# Designing a minibinder against a HicB-like antitoxin

The target is the HicB-like antitoxin of toxin-antitoxin system domain-containing protein from *Blautia obeum*.

Target sequence: MNYCIVMKYSAKGNCYIVTVPDLPGCMADERTPNEAFENVKNVIQEWIDTAKTAGREVPEPSFGQDNF

Starting binder: SRKRVRIRGELIFFVRRRNEDGEETVEVVPVAEIEIVRIVPDDEEEVERVIDEALSEVFAAFERMREEFEREEGVEVDEVLIIIIDIEEDDEDN

A model of the two together, with the target as the first chain:
Amino acid sequence: MNYCIVMKYSAKGNCYIVTVPDLPGCMADERTPNEAFENVKNVIQEWIDTAKTAGREVPEPSFGQDNF
Amino acid sequence: SRKRVRIRGELIFFVRRRNEDGEETVEVVPVAEIEIVRIVPDDEEEVERVIDEALSEVFAAFERMREEFEREEGVEVDEVLIIIIDIEEDDEDN
């Protein structure tokens, strides 16, 4: 799984928010970056499973992937 | 057979400062680009373990960099880390 992952640290909230540009609405937030990364891996799979069940296409990884 | 795991990342700080007019500004500071390559056995559990370990080291290093920057500059910093992980066969193409 090679989707680009964007992890933001908020100083005010002291938390990490992870989003996946190619999968709209795919996100996780946790107090540590390790937990956020592990959680988003699960959310990616759930997003994909839901899209397949609904008969929707799963976007291919495209952000940062032009040379692969 | 083996796998080549490549982790690429870019760390960006968003630095909030207040100028003499009382306006808050945001400065975008590109801090680091990283590339970590590991050659590992072709085993799903081992690949995942290596990725988790490498990212844990990256996260710790970037946290130290943020804390040092905040201390030296006397500011609060939000950060963005962009991560791409590629896994390829590592046969005789080295």

All structures and outcomes here are computational predictions, and none has been confirmed by experiment.

## Glu88Tyr

What does an aromatic ring do at the end of the binder's third strand? Glu88Tyr is predicted to be harmless. Neither glutamate nor tyrosine makes steady contact with the target, and the parent sequence stays as it is.

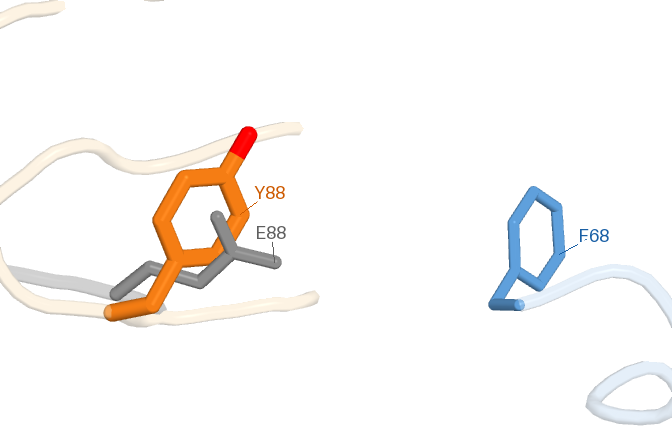
Glu88Tyr beside target Phe68, with the old side chain in gray, the new one in orange and target residues in blue. The close-ups each come from a single predicted structure, whose polar contacts are dashed; the text goes by what most predictions agree on, which may be fewer bonds.

## Val80Ile + Leu81Pro + Ile83Val + Ile85His

Can the third strand take these substitutions together? The modelled interaction gets weaker. In the parent sequence, binder Leu81 and Ile83 form backbone hydrogen bonds with target Met7 and Ile5, pairing strand with strand. These vanish as the binder shifts pose, and its residue 85 leaves target Phe37 for Cys4 and Phe68. Proline, which has no backbone NH to donate, is a plausible but unproven cause.

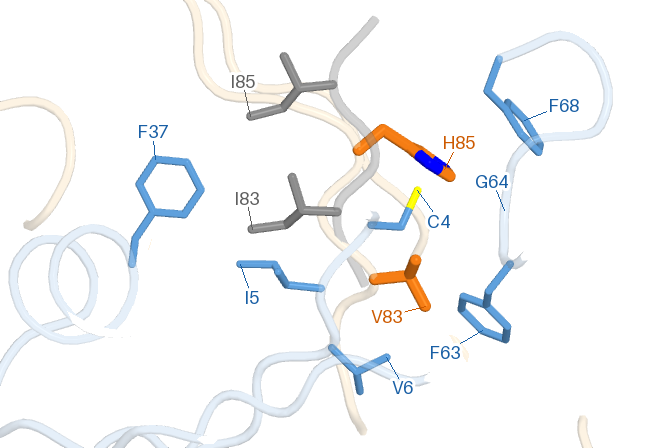
Ile83Val and Ile85His with target Cys4, Ile5, Phe37, Phe63 and Phe68.

## Glu79Asn

How does a shorter, neutral side chain fare on this strand? Glu79Asn is predicted to weaken binding. Binder Glu79 pairs with the backbone of target Tyr9 and rests against that residue, whereas the variant has no reliable placement. Asparagine's shorter reach or poorer strand propensity may be responsible.

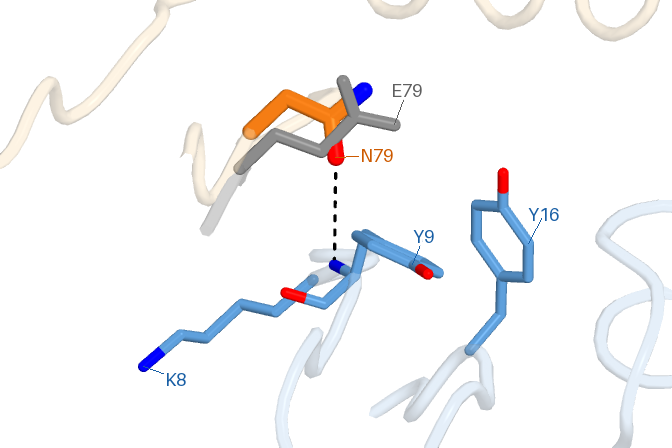
Glu79Asn with target Lys8, Tyr9 and Tyr16.

## Glu79Gln + Ile82Trp

What about glutamine there, with tryptophan further along? The pair is predicted to be tolerated, though it is not carried forward. Binder Gln79 retains the backbone bond to target Tyr9 without the packing, and binder Trp82 leans on target Cys4, which isoleucine only grazed. Position 79 seems not to require a negative charge.

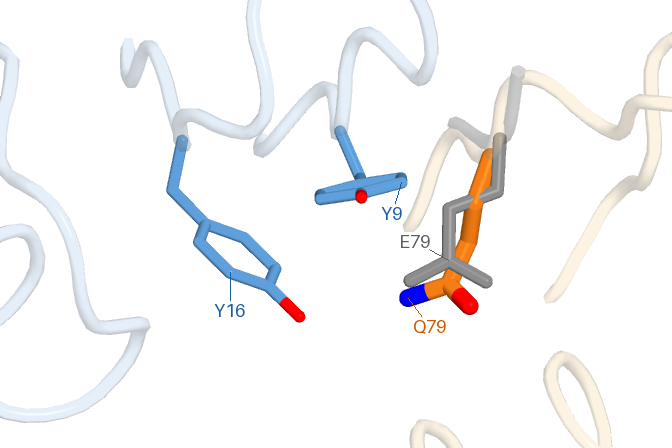
Glu79Gln with target Tyr9 and Tyr16.

## Glu48Ile + Ile83Glu

What if the helix gives up a charge and the strand acquires one? The result is a large predicted loss, with no dependable binding arrangement. Isoleucine cannot reproduce binder Glu48's salt bridge to target Lys41, and glutamate puts a charge where the binder pairs with target Ile5. Either could be costly.

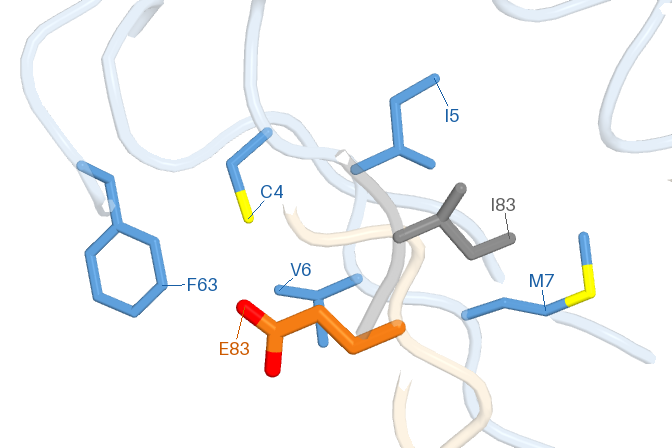
Ile83Glu, overlaid on the parent's pose, with target Cys4, Ile5, Val6, Met7 and Phe63.

## Phe59Val + Asp86Leu

Can a smaller hydrophobe serve in the helix, alongside a leucine on the strand? This variant is predicted to be harmful. Binder Phe59 spans target Met7, Pro33, Asn34 and Phe37, while valine reaches only Pro33. Residue 86 stays marginal. Binder Arg6 picks up target Phe68, but binder Arg66 loses its hydrogen bond to target Tyr16. The underfilled hydrophobic patch is the likeliest explanation.

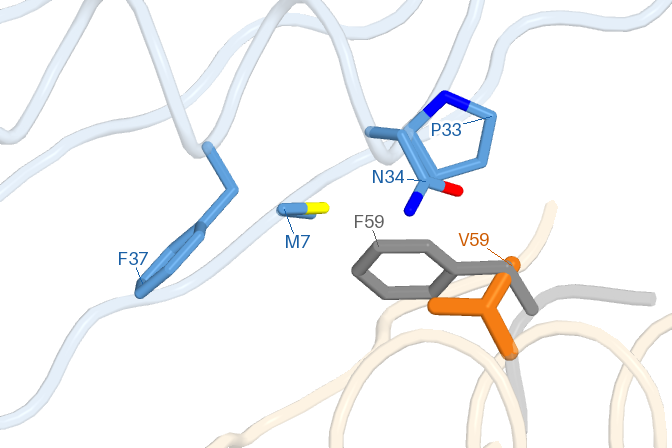
Phe59Val with target Met7, Pro33, Asn34 and Phe37.

## Glu76Arg + Asp78Gln + Glu79Arg + Glu88Asn

What happens when acids are stripped from the third strand? The change is predicted to be very damaging, and the binder's position becomes uncertain. Binder Asp78 had bonded to the backbone of target Ala11, and Glu79 to that of Tyr9. Added positive charge near target Lys8 and Lys12 may be unfavorable, though no substitution is isolated.

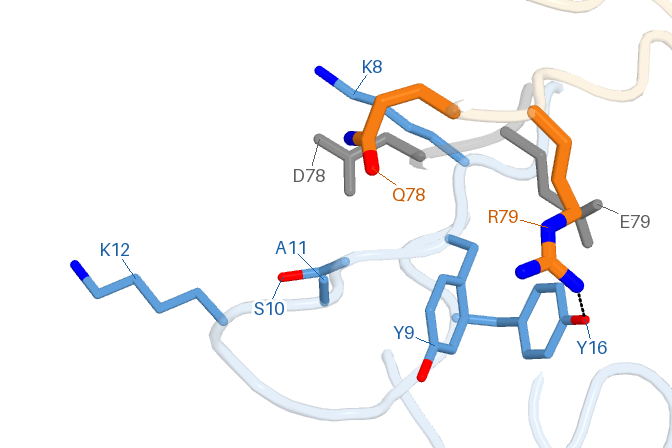
Glu79Arg and Asp78Gln with target Lys8, Tyr9, Ala11 and Lys12.

## Leu81Phe

Does a ring suit the middle of the paired strand? Here it brings a predicted loss. Binder Phe81 keeps the backbone bond to target Met7 and adds packing against it, while binder Glu76 meets target Ala11. These contacts do not explain the decline.

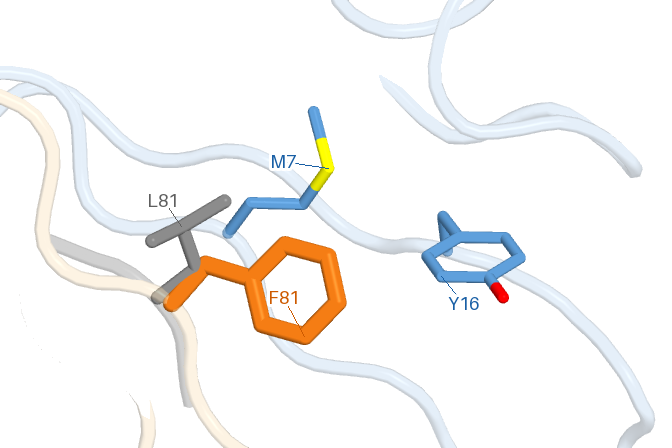
Leu81Phe with target Met7 and Tyr16.

## Leu55Trp + Leu81Val

How about more bulk on the helix and less on the strand? The modelled interaction gets weaker. Binder Leu55 lay against target Phe37; tryptophan also reaches Met7 and hydrogen-bonds to Asn34. Binder Val81 stays paired and Ile87 gains a backbone bond to target Asn2, but binder Arg66 releases target Tyr16. Extra contacts need not mean a better fit.

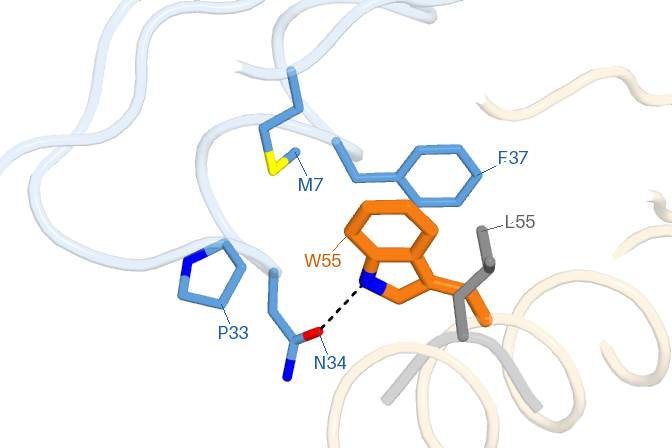
Leu55Trp with target Met7, Pro33, Asn34 and Phe37.

## Leu55Trp

And the tryptophan by itself? It is predicted to weaken binding sharply, leaving no trustworthy pose. The space beside target Phe37 may be too tight for it. The previous variant's milder loss suggests that a smaller binder residue 81 partly makes room.

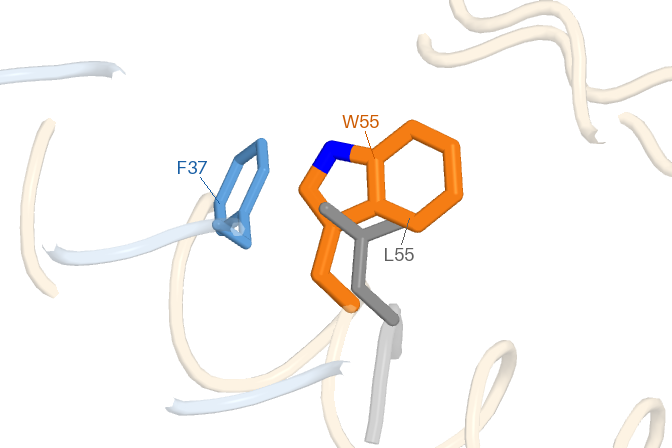
Leu55Trp with target Phe37.

## Phe59Lys + Ile82Leu

Can lysine replace the helix's phenylalanine while leucine enters the strand? The pair is predicted to be severely harmful, and the binder finds no definite position. Its Ile82 had only brushed the target, so suspicion falls on placing a charge against target Met7, Pro33 and Phe37.

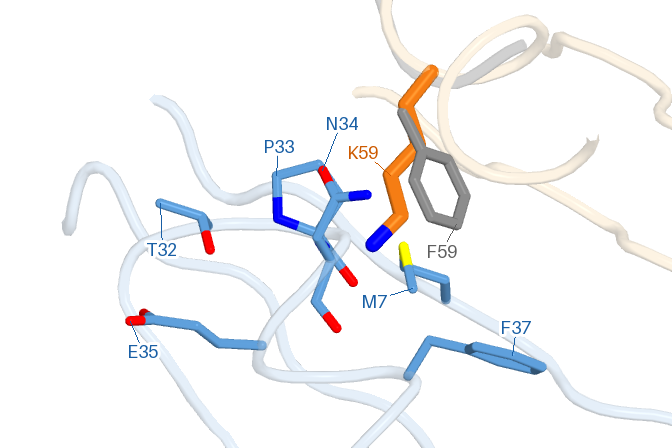
Phe59Lys, overlaid on the parent's pose, with target Met7, Pro33, Asn34 and Phe37.

## Glu10Lys

What does reversing a charge on the first strand do? Glu10Lys is predicted to strengthen binding and becomes the parent sequence. Glutamate had no lasting contact, but binder Lys10 lies against target Phe68, as binder Ile82 now does too. Lysine's long hydrocarbon stem and positive tip plausibly suit this aromatic residue at the end of the target chain.

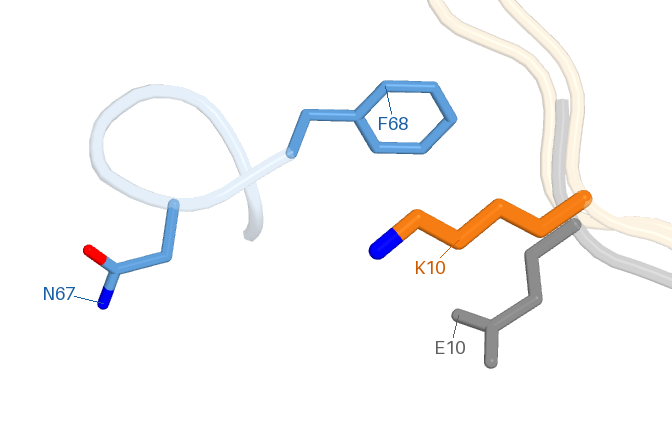
Glu10Lys with target Asn67 and Phe68.

## Leu55Ile + Glu79Leu

Do these aliphatic replacements fit the helix and strand? The modelled interaction gets much weaker. Binder Ile55 still touches target Phe37, while Leu79 keeps its backbone bond to target Tyr9 but loses the packing. Although binder Ile82 gains target Val6, binder Phe59 loses target Asn34 and binder Arg66 its bond to target Tyr16, suggesting that the helix sits less well.

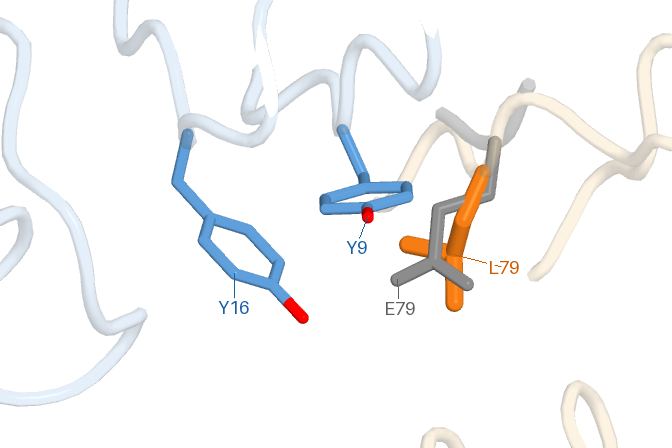
Glu79Leu with target Tyr9 and Tyr16.

## Glu48Asn + Glu79Phe + Ile83Tyr + Asp86His

What comes of trading acids for neutral groups and rings? The combination is predicted to be damaging. Binder Phe79 packs with target Tyr9 and Tyr16, and binder Tyr83 with target Ile5 and Phe37. However, binder residue 48 loses its salt bridge to target Lys41, and binder residues 86 and 66 lose hydrogen bonds to target Asn2 and Tyr16. The polar losses may outweigh the added packing.

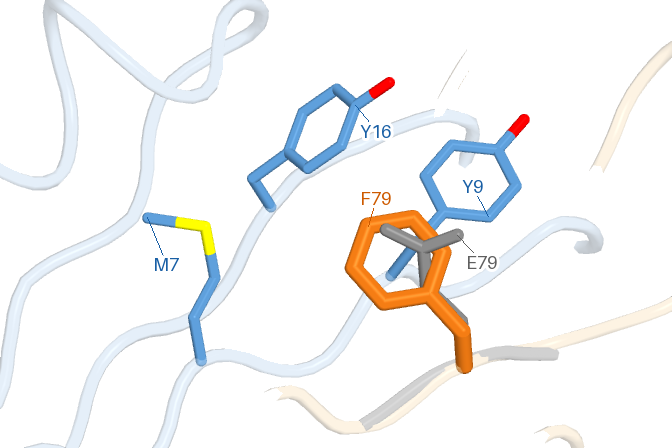
Glu79Phe with target Met7, Tyr9 and Tyr16.

## Leu81Phe + Ile84Leu

How does phenylalanine at 81 fare with leucine at 84? This is a predicted gain, and both join the parent sequence. Binder Phe81 keeps the backbone bond to target Met7, while Leu84 retains target Cys4, Gln65 and Phe68 but leaves Gly64. The contacts offer no clear reason. Leu81Phe alone did worse before Lys10 was present, so context appears to matter.

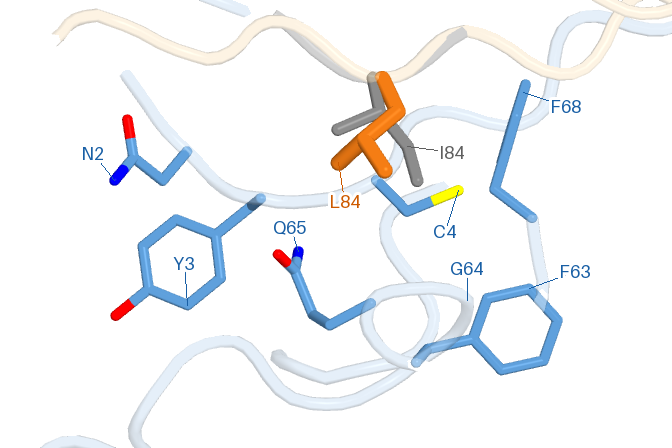
Ile84Leu with target Cys4, Gly64, Gln65 and Phe68.

## Gly9Leu + Phe81Leu

What if leucine returns to 81 and also replaces a first-strand glycine? A steep predicted loss follows. Binder Leu81 gives up its backbone bond to target Met7 and touches Val6 and Lys8 instead. Target Tyr9 now pairs with binder Val80, suggesting a slipped strand register, and binder Arg8 and Phe59 lose target Phe68 and Phe37, respectively. Leu81 paired normally before, which casts suspicion on the added bulk at binder position 9.

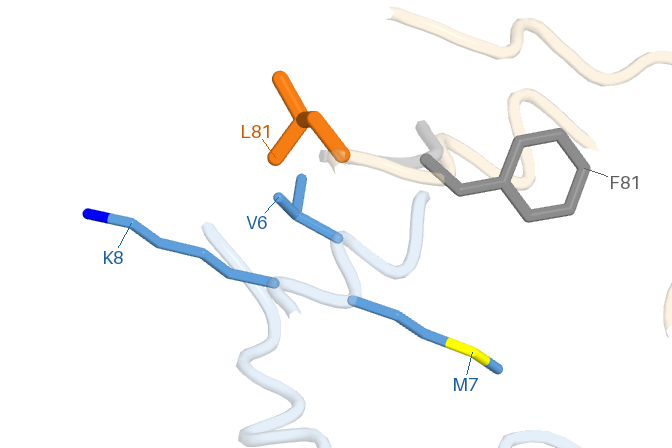
Phe81Leu with target Val6, Met7 and Lys8.

## Glu63Lys + Glu79Gln + Val80Glu + Ile82Lys

What does rearranging charges across the helix and strand do? It is predicted to be advantageous, and all of these substitutions enter the parent sequence. Binder Glu80 packs against target Val6 and Lys8, which valine only skimmed, and binder Lys82 adds target Phe63 to its Phe68 contact. Binder Gln79 keeps its hold on target Tyr9, while Lys63 gives up a hydrogen bond to target Tyr16. Longer reach along the strand may help, but no single substitution can be credited.

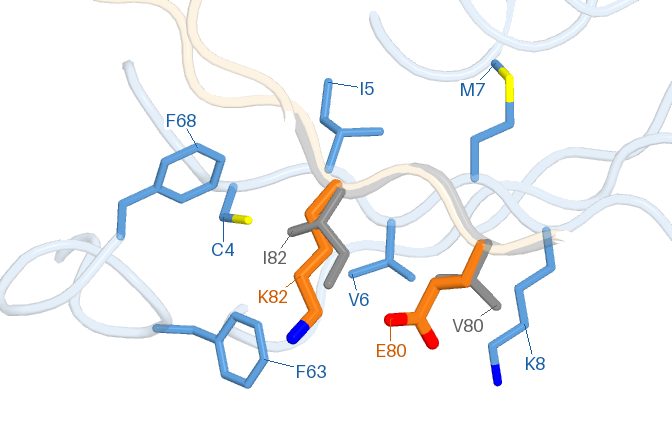
Ile82Lys and Val80Glu with target Val6, Lys8, Phe63 and Phe68.

## Arg8Tyr + Leu55Lys + Ser56Trp + Leu84Ser

Can several contact positions change character at once? This variant is predicted to weaken binding greatly, with no credible pose. Binder Arg8 and Leu84 had packed against target Phe68, Leu55 against Phe37, and Ser56 had hydrogen-bonded to target Asn34. Lost hydrophobic packing and crowding by tryptophan could both contribute.

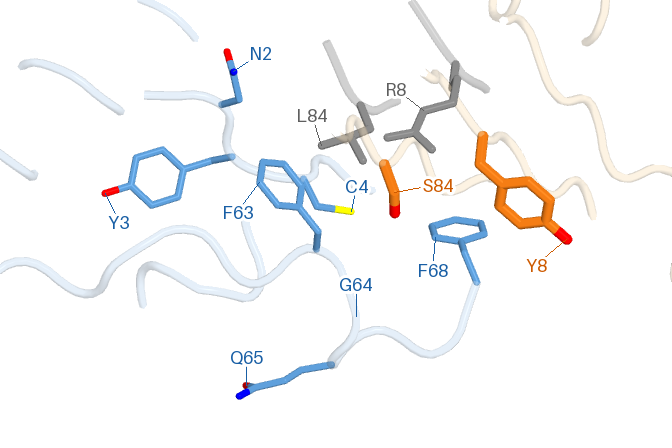
Leu84Ser and Arg8Tyr with target Cys4, Gln65 and Phe68.

## What this target wants

The best design carries Glu10Lys + Glu63Lys + Glu79Gln + Val80Glu + Leu81Phe + Ile82Lys + Ile84Leu. Its interface is confidently modelled, and its predicted binding is far stronger than the starting binder's.

Final binder: SRKRVRIRGKLIFFVRRRNEDGEETVEVVPVAEIEIVRIVPDDEEEVERVIDEALSEVFAAFKRMREEFEREEGVEVDQEFKILIDIEEDDEDN

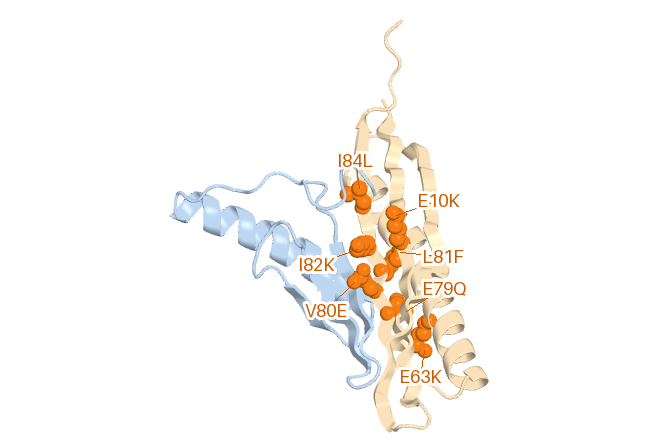
The final complex, with the target in pale blue, the binder in pale orange and side chains that differ from the start as orange spheres.

The predictions favor a binder strand whose positions 79, 81 and 83 pair with the backbone of target Tyr9, Met7 and Ile5. Glutamate or glutamine suits 79, while 81 and 83 stay hydrophobic. Binder Asp78 and Asp86 secure the ends at target Ala11 and Asn2.

They also favor a snug hydrophobic surface over target Phe37, made of binder Ile51, Leu55, Phe59 and Ile85. Around it, binder Glu48 and Asp52 form salt bridges with target Lys41, Ser56 bonds to target Asn34, and Arg66 to target Tyr16. Target Phe68 is best met by long or hydrophobic side chains: binder Arg8, Lys10, Lys82 and Leu84. In the final model, Lys10 also bonds to its backbone.

On the binder, the clearest substitutions to avoid are tryptophan at 55 and asparagine at 79. Results from combined substitutions also argue against a small or charged residue at 59, proline in the paired strand, bulk at 9, and removing the acid at 48.